# Editing an antibody Fv against TsaE

The starting design is an antibody Fv set against TsaE, the ATPase subunit of the tRNA threonylcarbamoyltransferase complex, from an unclassified Gilvimarinus. All structures and binding effects here come from prediction, not laboratory testing.

Starting Fv: VH: EVQLQESGPGLVKPSQSLSLTCTVTGYSISGIDFDNWLRQLPGNKLEWMGYILYGGFTRYNPSLKRRISITRDTSKNQFFLQLNSVTTEDTATYYCARFSISDDRITKYWGQGTSVTVSS VL: DIQMTQTTSSLSASLGDRVTISCRASQDIGVFLNWYQQKPDGTVKLLIYYASKLESGVPSRFSGSGSGTDYSLTISNLDQDDIATYFCQQDLKTPYTFGGGTKLEIK

Target: MTEWSGFLENEAATVAAGRAVGRALAEHPGAISIHLAGDLGAGKTTFTRGVLQHFGHSAVKSPTYTLVEVYDLPGRSLYHFDLYRLGDPEELEYMGIRDYFGGQSLCLIEWPSRGEGILPPADIIATLAVSQSDKMQVPGRVVKLEAGSDAGSRLIARVAEQYSDYGLHQQH

In silico complex, binder last:
Amino acid sequence: MTEWSGFLENEAATVAAGRAVGRALAEHPGAISIHLAGDLGAGKTTFTRGVLQHFGHSAVKSPTYTLVEVYDLPGRSLYHFDLYRLGDPEELEYMGIRDYFGGQSLCLIEWPSRGEGILPPADIIATLAVSQSDKMQVPGRVVKLEAGSDAGSRLIARVAEQYSDYGLHQQH
Amino acid sequence: EVQLQESGPGLVKPSQSLSLTCTVTGYSISGIDFDNWLRQLPGNKLEWMGYILYGGFTRYNPSLKRRISITRDTSKNQFFLQLNSVTTEDTATYYCARFSISDDRITKYWGQGTSVTVSS
Amino acid sequence: DIQMTQTTSSLSASLGDRVTISCRASQDIGVFLNWYQQKPDGTVKLLIYYASKLESGVPSRFSGSGSGTDYSLTISNLDQDDIATYFCQQDLKTPYTFGGGTKLEIK
Repeated sequence: MTEWSGFLENEAATVAAGRAVGRALAEHPGAISIHLAGDLGAGKTTFTRGVLQHFGHSAVKSPTYTLVEVYDLPGRSLYHFDLYRLGDPEELEYMGIRDYFGGQSLCLIEWPSRGEGILPPADIIATLAVSQSDKMQVPGRVVKLEAGSDAGSRLIARVAEQYSDYGLHQQH
Repeated sequence: EVQLQESGPGLVKPSQSLSLTCTVTGYSISGIDFDNWLRQLPGNKLEWMGYILYGGFTRYNPSLKRRISITRDTSKNQFFLQLNSVTTEDTATYYCARFSISDDRITKYWGQGTSVTVSS
Repeated sequence: DIQMTQTTSSLSASLGDRVTISCRASQDIGVFLNWYQQKPDGTVKLLIYYASKLESGVPSRFSGSGSGTDYSLTISNLDQDDIATYFCQQDLKTPYTFGGGTKLEIK
């Protein structure tokens, strides 16, 4: 399964989608890079919180000024990047983050094009958007997952299989 | 601002391969880039052909049934279309496009288009 | 595949008019609907993304609306520069698919 999408009625559904991804990541051996995209306020941080909640972390903020935040997980590390303020990809080299890639490492990366050439390419691209259809009503959101590798395809299949277990609606 | 330019032969014989180059100049907004080939067939029929991600992963329109290959040369900021075993039904205007997705918007940059005729 | 339908293939209107171009998807595509303008010389420009968001540099007399399967592009105060063919396109799911286009002529 190389692509999948889901409709998210509210914030709790966004967290639940993140938890489904976290569950799939926990079952996957090896390094995975997820690149995050979408509108301001579309729920990227809420989604990331869901991922990290699966691993027992509850306080999550985008690392806009520090560029990266590290989370200890069972037998692995998760790196949350926000590269909006990155001026030159070589700043990441200076930080020594190449040594964090591989093995069992998980990466959640916002603004990944700024780090091209140094950051791992995407295994999954996750796009979040606010639903336009509900401007006069309570707005929803959509999450779209697209594979960037064979590993990403296997994870997306796993997320899709688990999605109904969290009471979420698949986008047709 | 990103600019894209298609280049390649305007005439190709049936059963041969069509090869096109897209040259990208300028700066994308910071985001995730999908480098696409599209074509416009007779009757205003726009068809998405496929894309390549900056990491090299490709996705193709099933209608092209493995006749298509999209590759890239990141050092030259170029990406390429190869369409094998062409017929007169592949006569179209071909476009390259970079679709960029970021935190605050989507941007879709299109090339100017290049006419390709498949004929004897 | 998701089929995109623009039932009106051509439209004629006067300068200053307000027109609405319709697009229907064969299934729910949520917010993943784009509108493009193709000028007579073949150049293509994004007008609207996420169904209703105006691209930078596009005049505010363009607007998009709709959800689920039914979408509209509205052009207010028609100008000579609006002579073009307008396409809707879904990017929820590959293959990305386009409507058949609506050609706008100003009389």

Numbering runs sequentially along each chain. Antibody residues are marked heavy or light; unmarked residues are the target's.

The heavy chain rests on Trp111, Pro112, Ile125 and the stretch from Glu146 to Ser149, and reaches Thr2. The light chain covers Ala129, Val142 and Lys144, forms a salt bridge with Asp39, and meets both ends of the target, at Glu3 and at Gln171 and His172. Each candidate is made from, and compared with, the baseline: the best design so far.

## Heavy Phe57 to Tyr, heavy Asp104 to Arg, light Ile29 to Thr

Heavy Phe57 lies against Ala147, Gly148 and Ser149, heavy Asp104 grazes Gly38, Asp39 and Trp111, and light Ile29 brushes Gln171. In this candidate, predicted recognition of the target is essentially intact. Tyrosine keeps the same packing, suggesting room for a hydroxyl, while arginine forms no salt bridge with Asp39. The baseline stays.

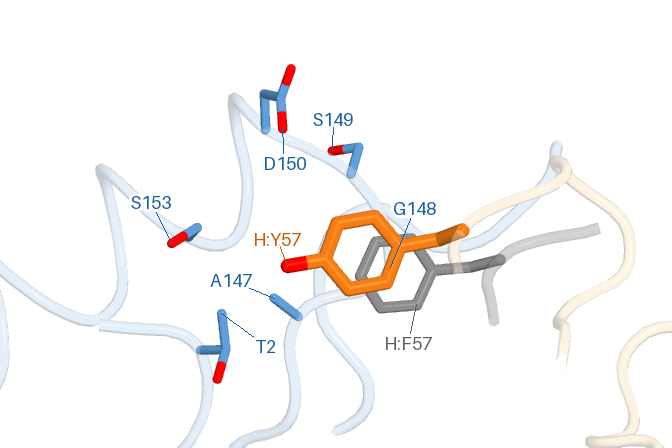
Heavy Phe57 (gray) to Tyr (orange), beside target residues Ala147, Gly148 and Ser149 (blue). The close-ups each come from a single predicted structure, whose polar contacts are dashed; a bond that most other predictions lack is treated as absent in the text.

## Heavy Thr107 to Ser, light Val31 to Gly, light Thr94 to Ser

Heavy Thr107 has no lasting contact, light Val31 skims Ala129 to Ser131, and light Thr94 hydrogen-bonds to and leans on Glu3. On this prediction, the edits would make binding much weaker. No reliable pose emerges. Each edit trims a side chain, possibly costing packing or loop rigidity, but their effects cannot be separated.

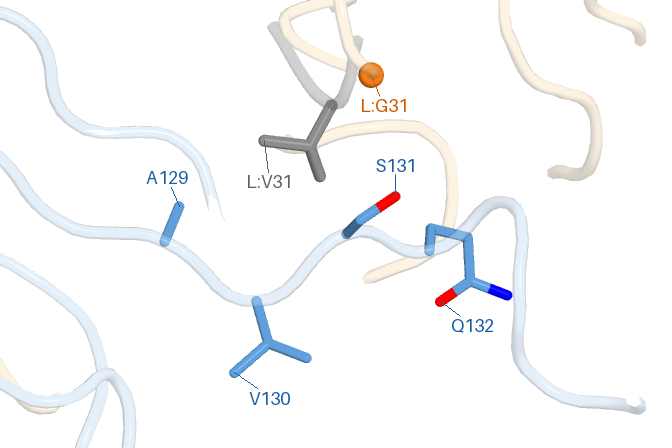
Light Val31 to Gly near Ala129 to Gln132, overlaid on the baseline pose.

## Heavy Leu53 to Lys, heavy Arg59 to Lys, heavy Ile101 to Ser

Heavy Arg59 hydrogen-bonds to Thr2 and pairs with Glu146. Heavy Leu53 lies loosely by Ile125, and heavy Ile101 by Ala37. Once these edits are adopted, the Fv is expected to bind far more loosely. Its placement becomes uncertain. Lysine may be a poor substitute for arginine's branched hydrogen-bonding group, and the other edits make greasy positions polar.

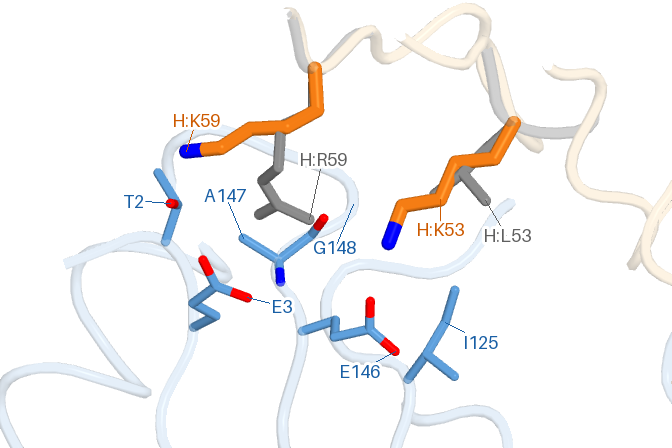
Heavy Arg59 to Lys and heavy Leu53 to Lys near Thr2, Ile125 and Glu146, overlaid on the baseline pose.

## Heavy Tyr54 to Phe, heavy Asp103 to Tyr, light Thr94 to Asp

Heavy Tyr54 has no consistent partner, heavy Asp103 rests on Trp111, and light Thr94 holds Glu3. With these edits included, the Fv is predicted to underperform the baseline badly. No dependable pose is found. Charge repulsion at Glu3 and crowding at Trp111 are both plausible causes.

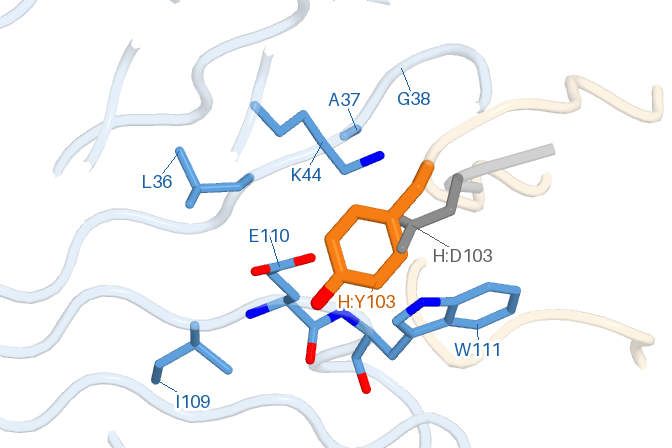
Heavy Asp103 to Tyr near Gly38 and Trp111, overlaid on the baseline pose.

## Light Lys93 to His

Light Lys93, in the third light-chain binding loop, only grazes Glu3. The candidate is predicted to show stronger binding than the baseline. Histidine packs against Glu3 and Trp4 and hydrogen-bonds to Ser5. A compact polar ring apparently fits this strand better than a long flexible chain, even one opposite in charge to Glu3. This becomes the baseline.

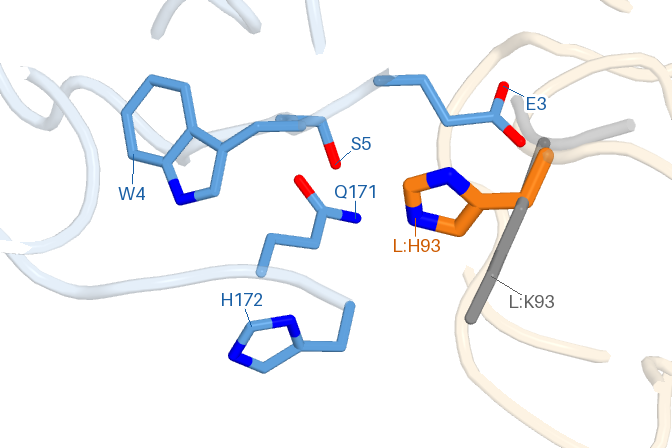
Light Lys93 to His beside Glu3, Trp4 and Ser5.

## Heavy Gly31 to Leu, heavy Tyr54 to His, heavy Ile101 to Phe

Heavy Gly31 skims Ser113 and Glu116, heavy Tyr54 now rests on Pro121, and heavy Ile101 brushes Ala37. Modelled recognition is far poorer in this candidate. Leucine reaches Leu119 and phenylalanine reaches Ile125, but histidine loses Pro121. The added packing evidently does not compensate, and the contacts leave the size of the drop unexplained.

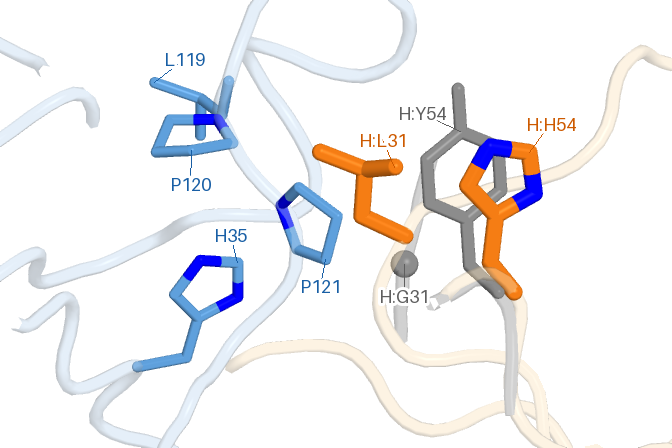
Heavy Gly31 to Leu and heavy Tyr54 to His near Leu119 and Pro121, with the baseline overlaid on the new pose.

## Heavy Tyr54 to Phe

This edit removes only the hydroxyl from the ring that meets Pro121. On this prediction, it would make binding weaker. Phenylalanine, like histidine before it, keeps no stable contact, so the hydroxyl probably helps seat the ring against this target loop. Tyrosine stays.

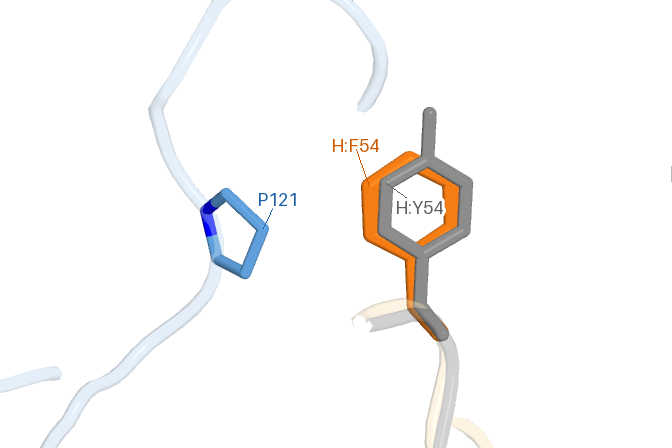
Heavy Tyr54 to Phe beside Pro121.

## Heavy Phe34 to Tyr, heavy Thr107 to Ser, light His93 to Lys

Heavy Phe34 contacts Ile125 and Glu146, heavy Thr107 remains free, and light His93 engages Glu3 to Ser5. Once edited, the Fv is expected to bind about as before. Lysine gives up the histidine's hold, while tyrosine gains a hydrogen bond to Glu146 and leaves Ile125. Gain and loss may cancel, and the baseline is unchanged.

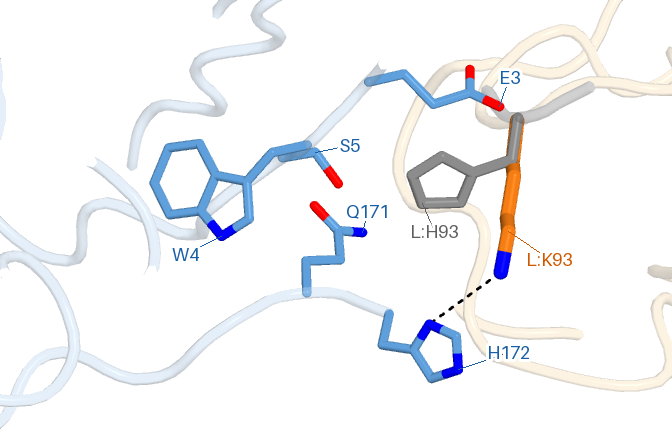
Light His93 to Lys near Glu3, Trp4, Ser5 and His172.

## Heavy Phe34 to Leu, heavy Arg59 to Trp, heavy Asp103 to Pro

Heavy Phe34 covers Ile125 and Glu146, heavy Arg59 hydrogen-bonds to Thr2, and heavy Asp103 now bonds to the Trp111 backbone. As long as these edits are included, the Fv is predicted to fall far short of the baseline. It finds no convincing pose, perhaps because several anchoring contacts are disturbed at once.

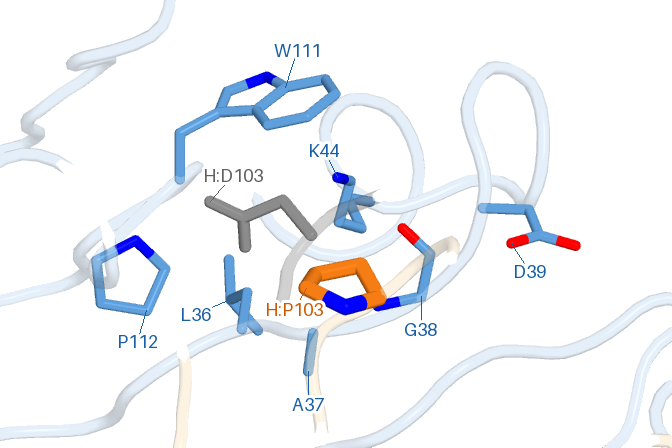
Heavy Asp103 to Pro near Gly38 and Trp111, overlaid on the baseline pose.

## Heavy Asp33 to Phe, heavy Phe57 to Ser, light Phe32 to Leu

Heavy Asp33 sits near the like-charged Glu116, heavy Phe57 spans Ala147 to Ser149, and light Phe32 covers Val142 and Lys144. The candidate is expected to show weaker binding. The charge clash disappears and serine bonds to the Gly148 backbone, but leucine retains only Val142. Losing the broad packing of both original rings probably outweighs the gains.

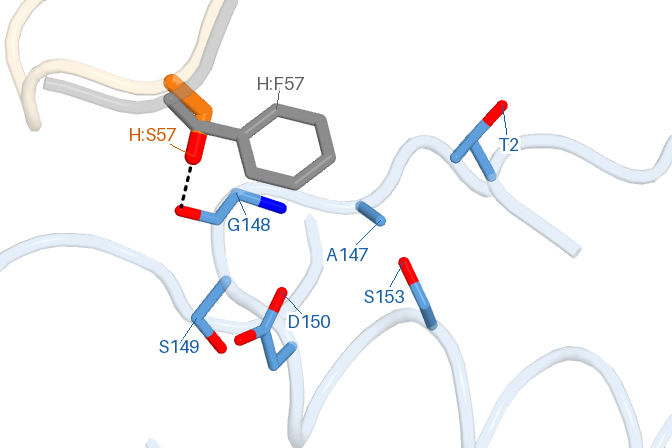
Heavy Phe57 to Ser beside Ala147, Gly148 and Ser149.

## Heavy Ile29 to Ser, heavy Gly55 to Thr, light Gly30 to Leu

Heavy Ile29 has no regular partner, heavy Gly55 is just within reach of Pro121, and light Gly30 of Gln171. Here predicted recognition is better. Threonine packs against Gly148 and bonds to its backbone, leucine meets Phe7 and Gln171, and serine grazes Glu116. Heavy Tyr54 also bonds to the Ala122 backbone, and heavy Asp33 no longer crowds Glu116. Filling space beside the glycines probably helps, although no edit is isolated. All three enter the baseline.

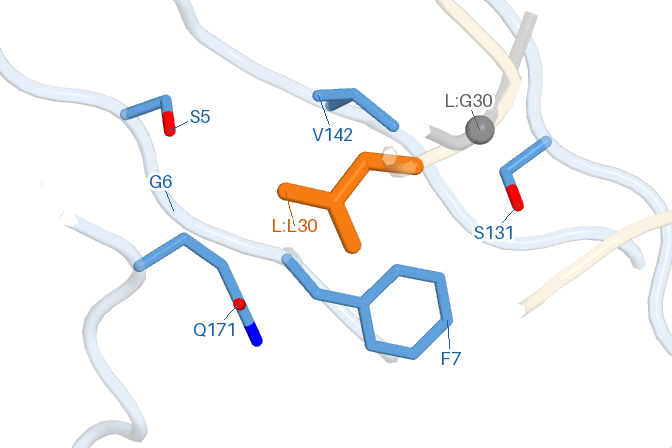
Light Gly30 to Leu beside Phe7 and Gln171.

## Heavy Phe34 to Lys, heavy Asp103 to Pro, light Thr94 to Ser

Heavy Phe34 rests on Glu146, and light Thr94 grips Glu3. Heavy Asp103, against Trp111, now bonds to Ser113 and the Gly38 backbone. On this prediction, the edits would weaken binding. Lysine pairs with Glu146 but approaches the positive Lys144, proline keeps only the Trp111 packing, and serine only its backbone bond. The salt bridge seems too little to repay these costs.

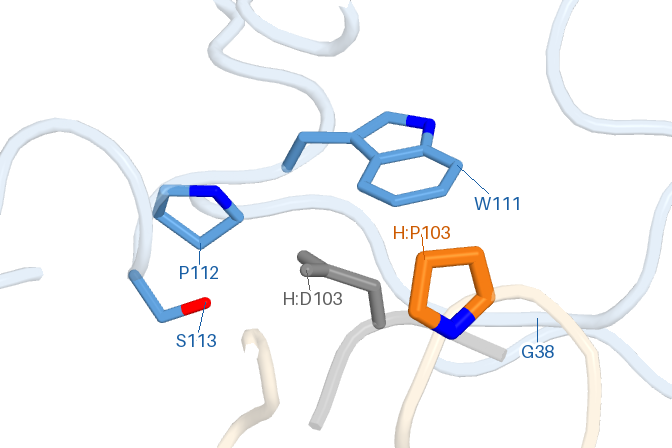
Heavy Asp103 to Pro beside Gly38, Trp111 and Ser113.

## Heavy Gly31 to Ser, light Val31 to Ile, light Leu92 to Asn

Heavy Gly31 skims Ser113 and Glu116, light Val31 now presses on Ser131, and the backbone of light Leu92 bonds to Lys144. Once these edits are adopted, modelled binding is much looser. No pose is well supported, and this candidate alone cannot show which edit is responsible.

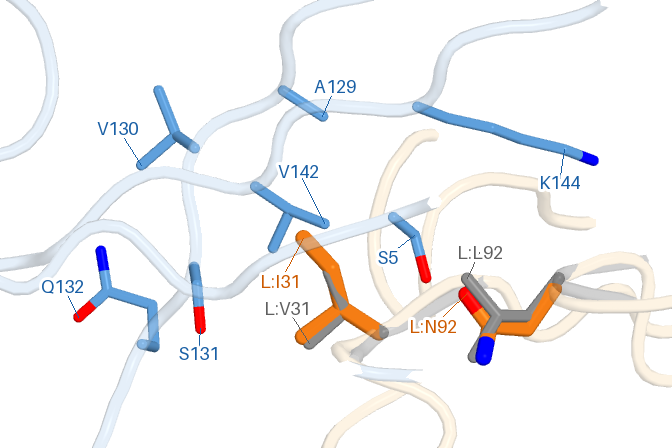
Light Val31 to Ile and light Leu92 to Asn near Ser131 and Lys144, overlaid on the baseline pose.

## Heavy Thr55 to Asn, light Lys53 to Tyr, light Leu92 to His

Heavy Thr55 holds Gly148, light Lys53 pairs with Asp39, and light Leu92 bonds to Lys144. With these edits, the Fv is predicted to trail the baseline widely. The pose shifts: asparagine keeps its hydrogen bond without the packing, tyrosine bonds to the Val130 backbone, and histidine meets Ser5. Trading away the Asp39 and Lys144 links plausibly unseats the light chain.

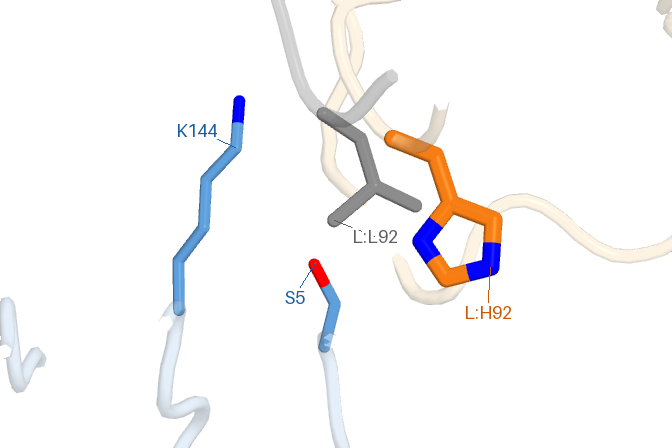
Light Leu92 to His near Ser5 and Lys144.

## Light Leu92 to Asn

This edit alone changes the side chain behind the backbone bond to Lys144. The candidate is expected to show much weaker binding. It has no trustworthy pose. Asparagine could make the same bond, so the contacts do not explain this. Since histidine also accompanies a large drop, nonpolar leucine may help position the loop.

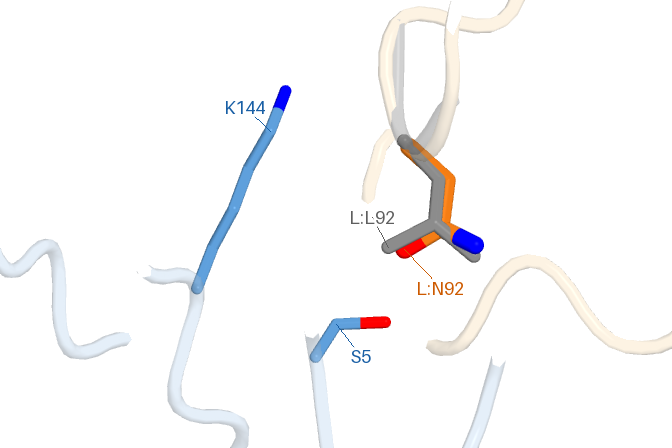
Light Leu92 to Asn near Ser5 and Lys144, overlaid on the baseline pose.

## Light Val31 to Phe

Light Val31 sits against Ser131, at the end of a target strand. With phenylalanine there, predicted recognition is far poorer. The Fv has no clear placement. Candidates carrying glycine or isoleucine here also lose the pose, albeit alongside other edits, which suggests a site sized closely to valine.

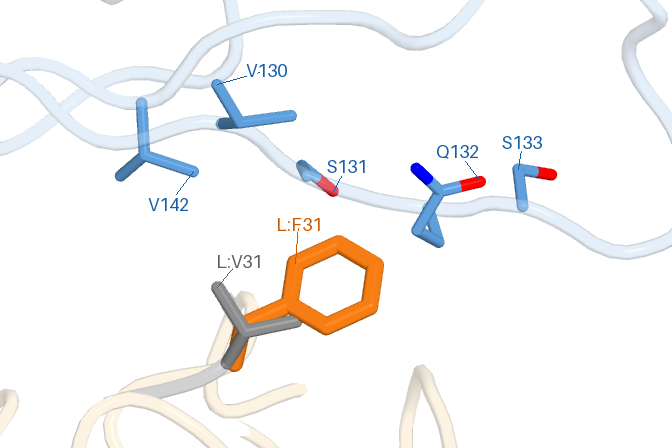
Light Val31 to Phe near Val130 to Ser133, overlaid on the baseline pose.

## Heavy Ile101 to Tyr, light Lys53 to Thr, light His93 to Lys

Heavy Ile101 brushes Ala37 and Thr127, light Lys53 pairs with Asp39, and light His93 now lies against Glu3 and His172. On this prediction, the edits would make binding much weaker. Tyrosine and threonine find no lasting partner, while lysine bonds to the His172 backbone. The lost salt bridge and the removal of histidine may both contribute.

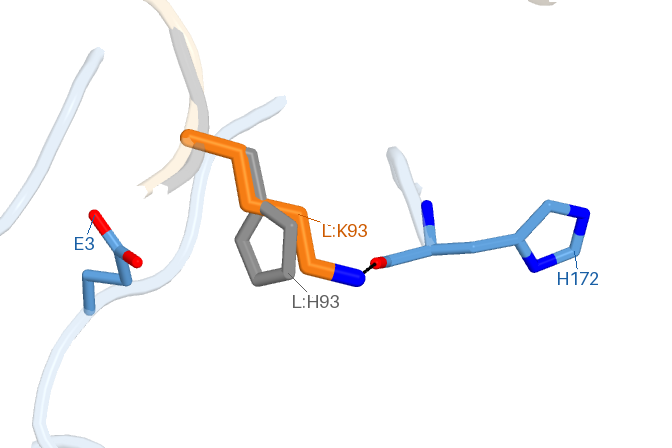
Light His93 to Lys near Glu3 and His172.

## The resulting design

The best design carries light Lys93 to His, heavy Ile29 to Ser, heavy Gly55 to Thr and light Gly30 to Leu. It is predicted to bind far better than the starting Fv, with moderate confidence in the interface.

Final Fv: VH: EVQLQESGPGLVKPSQSLSLTCTVTGYSSSGIDFDNWLRQLPGNKLEWMGYILYTGFTRYNPSLKRRISITRDTSKNQFFLQLNSVTTEDTATYYCARFSISDDRITKYWGQGTSVTVSS VL: DIQMTQTTSSLSASLGDRVTISCRASQDILVFLNWYQQKPDGTVKLLIYYASKLESGVPSRFSGSGSGTDYSLTISNLDQDDIATYFCQQDLHTPYTFGGGTKLEIK

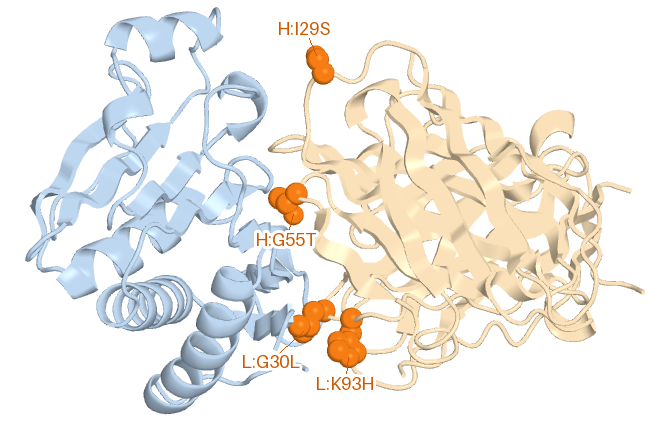
The final complex, with the target pale blue, the Fv pale orange and the edited side chains as orange spheres.

## What TsaE asks of a binder

The clearest preferences in the predictions come from single edits: histidine at light 93 near Glu3, nonpolar leucine at light 92 by Lys144, compact valine at light 31 against Ser131, and tyrosine at heavy 54 by Pro121 and Ala122.

Grouped edits give weaker evidence. They favor aromatic rings at heavy 34, heavy 57 and light 32, over Glu146, Ala147 to Ser149 and Val142 respectively, with threonine at heavy 55 on Gly148 and leucine at light 30 on Phe7. They also favor keeping the polar anchors: heavy Arg59 at Thr2, heavy Asp103 at Gly38 and Ser113, light Lys53 at Asp39 and light Thr94 at Glu3.

The predictions argue against a bulky ring at light 31, a polar side chain at light 92, removing the heavy Tyr54 hydroxyl, and giving up established packing or anchors for an isolated new bond.